User: How can an antibody grip a mostly helical surface where charged side chains, which favor water, sit among oily and aromatic ones, which favor burial? The target is a phage tail assembly chaperone-like domain-containing protein from Gammaproteobacteria.

Target sequence: MTVYQTEEMIVQSKWGDVRYARAILLKQADEMVNIANDKGEDSALFRQYRQSLRDIPQTYDNPDDIIWPAKPTL

Starting antibody Fv: VH: QVQLVQSGAEVQKPGASVKVSCKASGYPITVLHINWVRQATGQGLEWMGWMNLHWGIEGYAQKFQGRVTLTRNTSISTAYMELTSLRSEDTAVYYCATFGRYGGEYYKYFAYWGQGTLVTVSS VL: DIQLTQSPSSLSASVGDSVTITCRASQGIGNDLAWYQQRPGKVPEVLIYAASTLQSGVPSRFSGSGSGTDFTLTISSLQPEDVATYYCQKEDLGTVTFGQGTRLEIK

The two are predicted to dock like this:
């Protein structure tokens, strides 16, 4: 049987790419929250960013539609 | 299967900027996670950061934060690395590289490398 | 961040020899380590991943072993084309670390 890519296989491959990028950004978001808290500064923007990243799998059915939250500045 | 082709060698003066391109081809239609690695003459490999070509999101090595900007042009499947405030110690070969994939997951080693772009910074 | 320290920094050996290069991680990394060969004037190429898995097309005289913090690359029956610098590498959630390299020469 000849193997070929289906639309479902392409979508699952894109979700794999999303999971990898999201894991990286979540680690960075955790670091931003920790730095702000350690300095006694308001971490609300960083916590909002982190939550937006956490919500991606629940918010989107199609990975092509993902609007990645902008990374806040420290 | 995947090919990464980089722009040609550059000669720059201290204080200037350089922008290196990396065009991806041969990967059918999927998003590429492009990394940048440099190597000064006779020295080891130094990771600089990553760019996801599909969504235009990126990350940087701490050492280069503030001096490196990674961008892309999706219509031509090209990633760009711009390094500013150049110093003589920035003289190096700059590579783009990407991980191998299995199904929807990446192997975490660079299976595909560009040919390298020599950037020379001299007075 | 994780540091990778290679040993030795350079070595010289004869054709037919067996050589061993080590890579030590500053903390445990399981078996998540890759080895690369960079021949003079060439781009790096992966030899081994997951500590011991040979990449397709790599000669069987190359082998990798280890887990945790201590890893080895062994070249049995050294050939002239094995003149290169060898690097170990680890990725950790986007961050990539290379060892400093081991230069191999033929006597």

Model: In general, it must cover the nonpolar surface while leaving charges paired or exposed to water. All structures and binding effects discussed here are predictions, not measurements. HC and LC mark the antibody's heavy and light chains, and residues without either label belong to the target. Numbering is sequential along each chain. The baseline is the best design so far.

User: Does HC arginine 101 to valine give the target a stronger partner than the starting design?

Model: No, a weaker one is predicted. In CDR-H3, the arginine hydrogen-bonds to the backbone of target Ser13, which valine only grazes. The loss of a long, charged hydrogen-bond donor probably accounts for it.

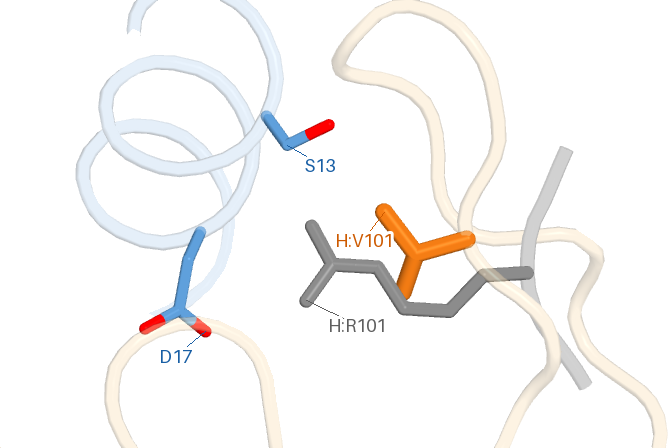
HC arginine 101 to valine, old side chain gray and new orange, with target Ser13 and Asp17 in blue. Each close-up shows one of several predicted models, with close polar atoms joined by dashes; the discussion ignores those that don't recur across predictions.

User: Does the HC isoleucine 57 to leucine mutant bind more tightly than the baseline?

Model: Yes, more tightly in the prediction, so it becomes the baseline. Isoleucine in this CDR-H2 position rests against target Trp68. Leucine keeps that contact and adds Leu25, suggesting that branching farther from the backbone fits this hydrophobic patch better.

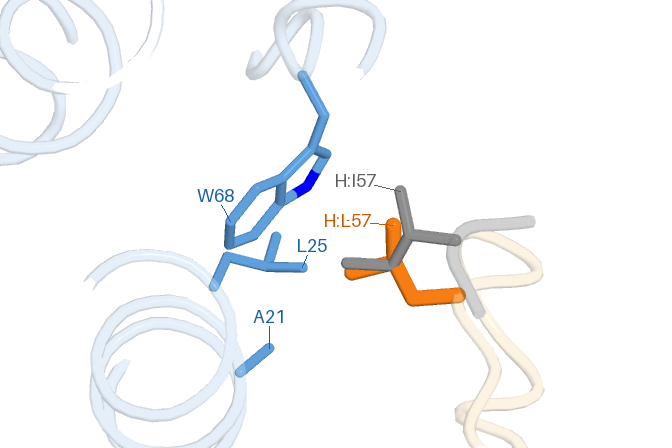
HC isoleucine 57 to leucine, with target Ala21, Leu25 and Trp68.

User: Pick the word for binding with LC glycine 94 to serine: stronger or weaker?

Model: Far weaker, as modelled. This CDR-L3 glycine lightly brushes target Tyr20 and Ile24. The mutant cannot be placed reliably, so its contacts are unknown. The loop may need glycine's backbone freedom, or lack room for a side chain.

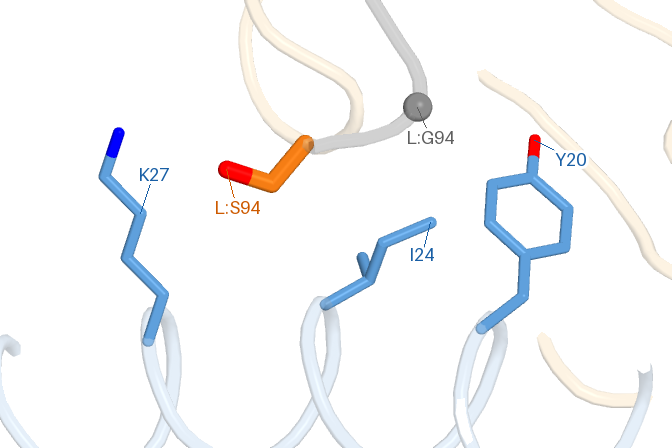
LC glycine 94 to serine, with target Tyr20, Ile24 and Lys27.

User: Does binding get worse or better with HC glycine 103 to serine?

Model: Most likely neither, by the prediction, and the baseline stays. Glycine skims target Ser13, while serine skims Gln12. This CDR-H3 position seems too peripheral for a small hydroxyl group to matter.

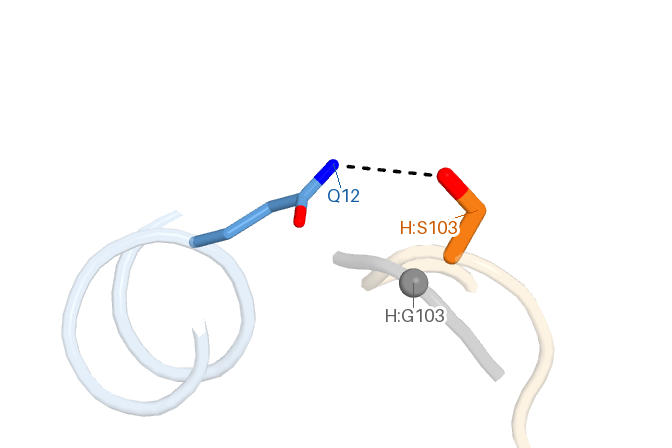
HC glycine 103 to serine, with target Gln12.

User: Do HC proline 28 to serine and HC leucine 57 to asparagine together make a stronger partner?

Model: No, the computed partner is weaker. In CDR-H1, serine hydrogen-bonds to target Gln5, where proline has no stable contact. Asparagine keeps leucine's contact with Trp68 but loses Leu25. A polar amide plausibly suits that oily patch poorly, though the two edits' effects cannot be separated.

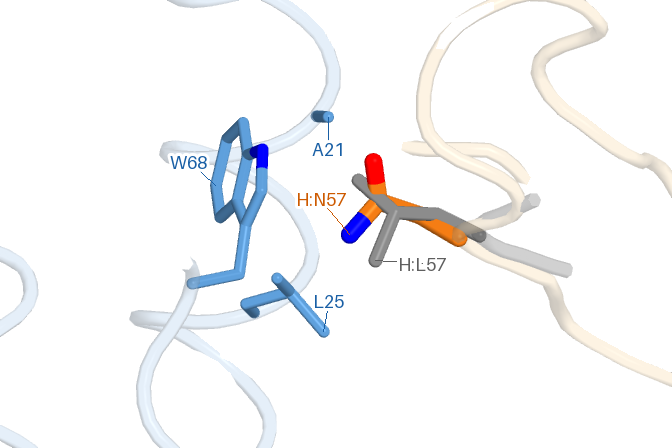
HC leucine 57 to asparagine, with target Ala21, Leu25 and Trp68.

User: Does a mutant with HC glycine 104 to aspartate and LC leucine 93 to isoleucine bind more tightly?

Model: No, it is predicted to bind less tightly. The CDR-H3 aspartate replaces glancing contacts with a salt bridge to target Arg19, but HC Glu105 loses its own, so one charge pair merely replaces another. In CDR-L3, isoleucine keeps Ala23 and Lys27 and adds Ile24, while LC Asp92 gains a backbone hydrogen bond to Lys27. These contacts do not explain the decline, and neither edit can be blamed alone.

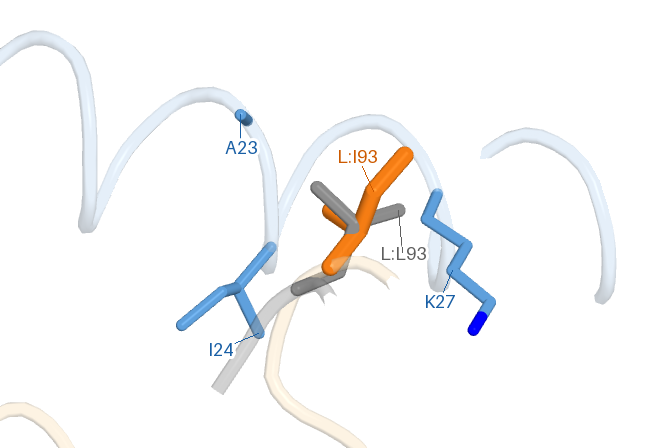
LC leucine 93 to isoleucine, with target Ala23, Ile24 and Lys27.

User: Stronger or weaker for HC tyrosine 27 to leucine?

Model: Weaker, as computed. Neither side chain steadily contacts the target, yet the interface shifts. HC Trp55 gains Ala21, and HC Glu58 and LC Asp92 gain backbone hydrogen bonds to Lys71 and Lys27, respectively. Meanwhile, HC Glu105 loses Arg19 and HC Lys108 loses Tyr20. The tyrosine may act indirectly by supporting CDR-H1's shape.

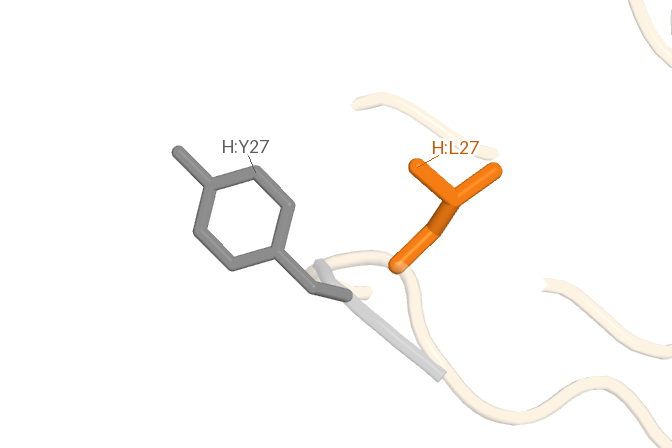
HC tyrosine 27 to leucine, with the old binder laid onto the new pose and no target residue close enough to draw.

User: Is binding worse or better with HC tryptophan 50 to arginine plus HC glutamate 105 to glutamine?

Model: Most likely far worse, according to the prediction. In the baseline, the CDR-H2 tryptophan lies against target Ile24 and the CDR-H3 glutamate forms a salt bridge with Arg19. The mutant has no trustworthy bound structure. Placing a charge beside Ile24 or removing one beside Arg19 could each be costly.

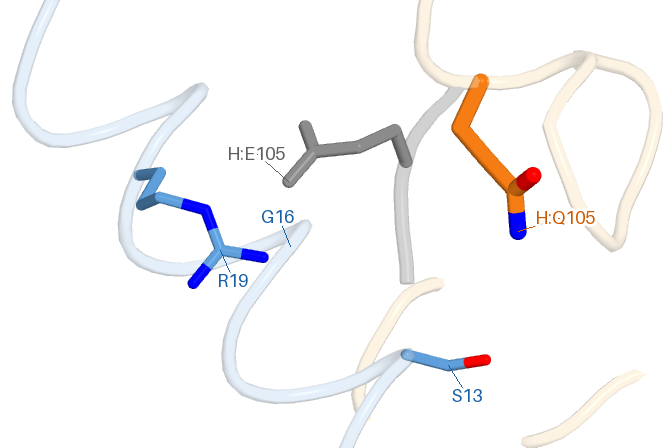
HC glutamate 105 to glutamine, laid onto the earlier design's pose, with target Ser13, Gly16 and Arg19.

User: Do HC tryptophan 55 to leucine and HC phenylalanine 99 to leucine give the target a stronger partner?

Model: No, a weaker one is expected. The CDR-H2 leucine retains target Asp17, Val18 and Trp68 but loses Pro63, and the CDR-H3 leucine still meets Tyr20. HC His54 gains contacts with Lys14 and Asp17, while HC Lys108 loses Tyr20. Smaller side chains may cover this surface less fully than rings, but either edit could be responsible.

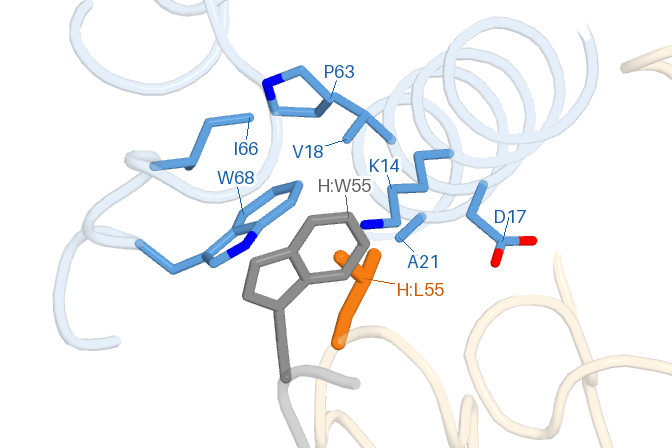
HC tryptophan 55 to leucine, with target residues including Asp17, Val18, Pro63 and Trp68.

User: Does the HC tyrosine 106 to threonine mutant bind more tightly than the baseline?

Model: Yes, more tightly as modelled, and the edit is carried forward. The CDR-H3 tyrosine hydrogen-bonds to target Asp17 and presses against Asp17 and Tyr20, whereas threonine hardly reaches Asp17. HC Arg101 also loses its bond to Ser13, and HC Glu105 its bridge to Arg19. Those losses cannot explain the gain; perhaps the smaller residue relieves crowding.

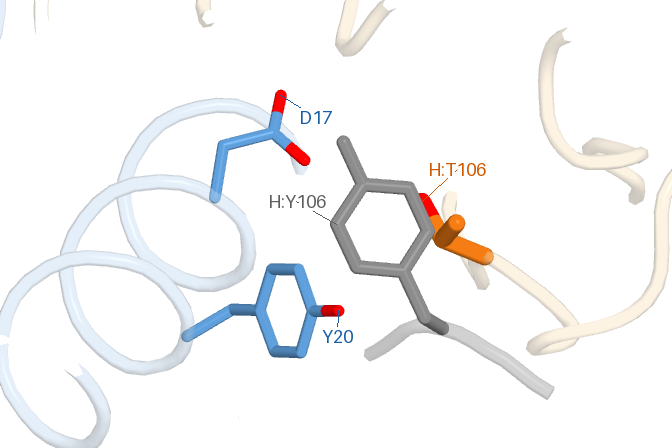
HC tyrosine 106 to threonine, with target Asp17 and Tyr20.

User: Which word fits LC leucine 93 to valine: stronger or weaker?

Model: Weaker, by a large predicted margin. Leucine lies against target Ala23 and Lys27. Valine meets Ala23 and Ile24 and makes a backbone hydrogen bond to Lys27. HC His33 also gains a hydrogen bond to Asp17, and HC Trp50 a contact with Ala21. The contacts leave the drop unexplained, but valine, like the earlier isoleucine, branches next to the backbone, which may strain CDR-L3.

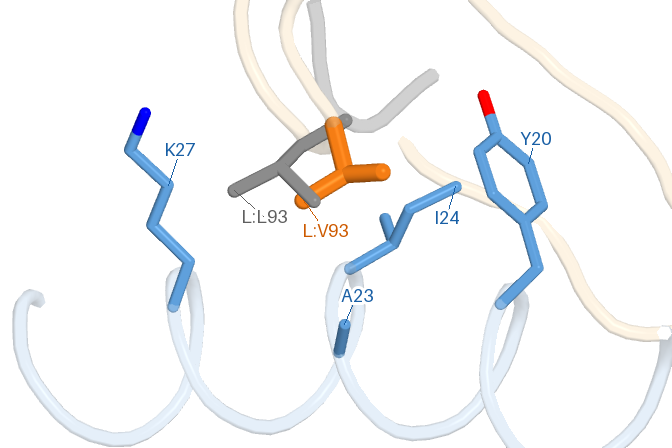
LC leucine 93 to valine, with target Tyr20, Ala23, Ile24 and Lys27.

User: Does HC tryptophan 55 to tyrosine make binding worse or better?

Model: Most likely worse, as computed. Tyrosine keeps target Val18 and Trp68 and hydrogen-bonds to Pro63's backbone, but gives up packing against Asp17. Together with the earlier leucine mutant, this suggests that the site prefers tryptophan's broad double ring.

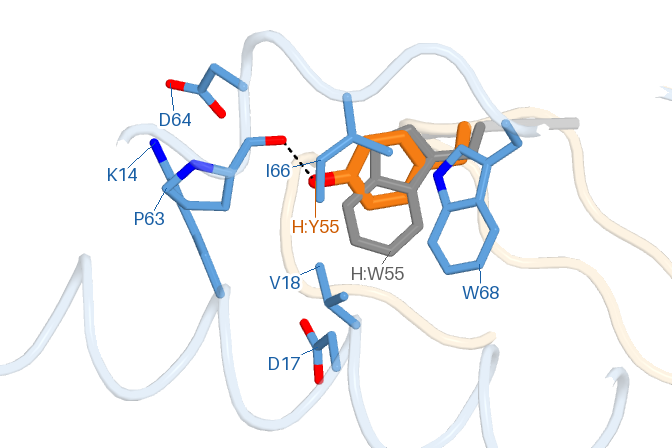
HC tryptophan 55 to tyrosine, with target residues including Asp17, Val18, Pro63 and Trp68.

User: Does HC histidine 33 to phenylalanine make a stronger partner?

Model: No, an equivalent one is predicted, so the baseline stands. The CDR-H1 histidine touches target Tyr20, and phenylalanine adds Asp17 and Ala21. However, HC Leu57 loses Leu25, which may offset the extra packing.

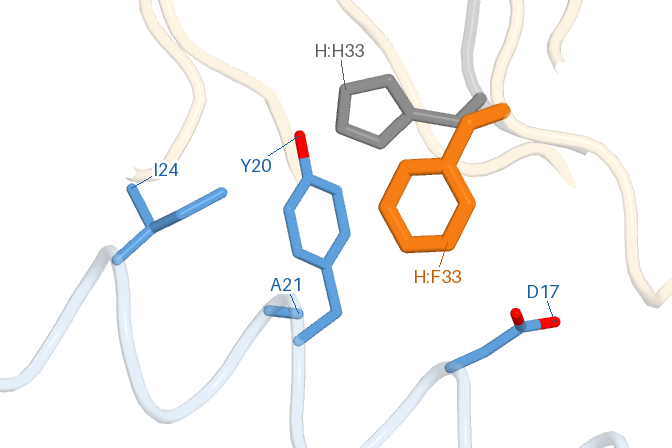
HC histidine 33 to phenylalanine, with target Asp17, Tyr20, Ala21 and Ile24.

User: Does the mutant combining HC valine 31 to tyrosine with HC histidine 33 to phenylalanine bind more tightly?

Model: Yes, tighter binding is predicted, and both edits join the baseline. The CDR-H1 valine meets only target Asp17. Tyrosine spans Lys14, Asp17, Pro63 and Asp64, hydrogen-bonding to both the backbone and side chain of Asp64. Phenylalanine again covers Asp17, Tyr20 and Ala21, and HC Thr30 gains Lys14. Since phenylalanine alone is neutral, tyrosine's reach and hydroxyl probably drive the gain, though it may depend on the pairing.

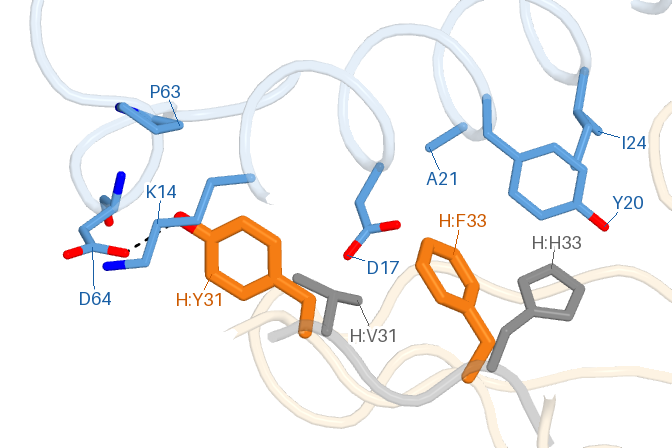
HC valine 31 to tyrosine and HC histidine 33 to phenylalanine, with target residues including Lys14, Asp17, Tyr20 and Asp64.

User: Is the HC tyrosine 107 to glutamine mutant stronger or weaker?

Model: Neither; predicted binding is about equal, and the baseline keeps tyrosine. Neither residue holds a lasting target contact, so this CDR-H3 ring appears dispensable.

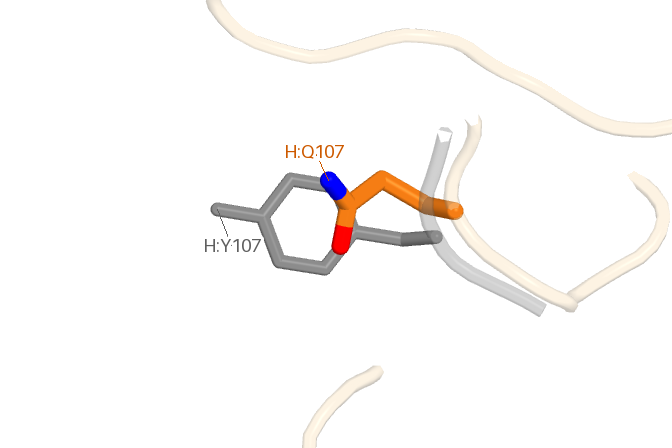
HC tyrosine 107 to glutamine, with no target residue near enough to draw.

User: Does binding get worse or better with LC leucine 93 to asparagine?

Model: Most likely neither, as modelled, so leucine stays. Asparagine keeps target Lys27 and trades Ala23 for Ile24. Like leucine, it is unbranched at its first side-chain carbon, suggesting that shape matters more here than oiliness.

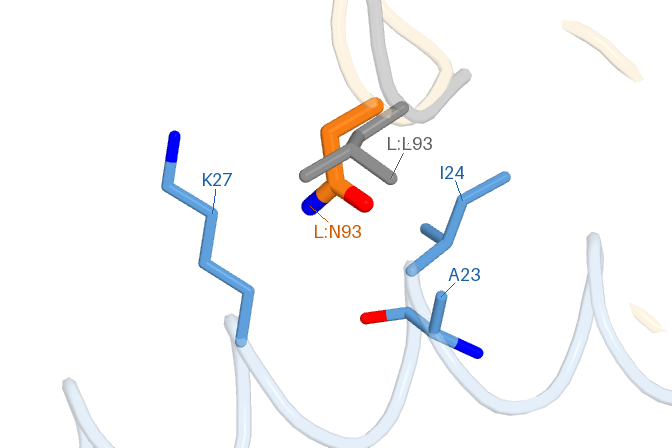
LC leucine 93 to asparagine, with target Ala23, Ile24 and Lys27.

User: Which design is best overall?

Model: The one carrying HC valine 31 to tyrosine, HC histidine 33 to phenylalanine, HC isoleucine 57 to leucine and HC tyrosine 106 to threonine. Its predicted binding is far better than the starting design's, and its interface is modelled with confidence.

Final sequence: VH: QVQLVQSGAEVQKPGASVKVSCKASGYPITYLFINWVRQATGQGLEWMGWMNLHWGLEGYAQKFQGRVTLTRNTSISTAYMELTSLRSEDTAVYYCATFGRYGGETYKYFAYWGQGTLVTVSS VL: DIQLTQSPSSLSASVGDSVTITCRASQGIGNDLAWYQQRPGKVPEVLIYAASTLQSGVPSRFSGSGSGTDFTLTISSLQPEDVATYYCQKEDLGTVTFGQGTRLEIK

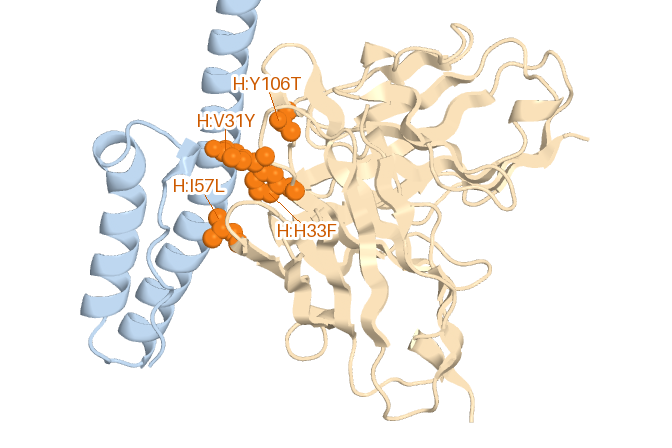
The whole final complex, target pale blue and binder pale orange, with side chains that differ from the start as orange spheres.

User: What does this target want from a binder?

Model: The predictions favor broad packing supported by polar contacts. The clearest preferences are a ring with a hydroxyl at HC 31, reaching target Asp64; tryptophan at HC 55, over Asp17, Val18 and Trp68; leucine at HC 57, against Leu25 and Trp68; and compact threonine rather than tyrosine at HC 106.

In the final model, target Asp17 takes a hydrogen bond from HC Thr106 and a salt bridge from HC Arg101. HC Phe33, HC Phe99, HC Lys108 and LC Glu91 surround Tyr20, while HC Trp50 covers Ile24.

The predictions also favor keeping LC Gly94, HC Tyr27 and HC Arg101, and avoiding branching next to the backbone at LC 93. Less certainly, because the evidence comes from paired edits, they discourage a polar residue at HC 57 or a positive charge at HC 50. Fit appears to matter more than simply adding contacts.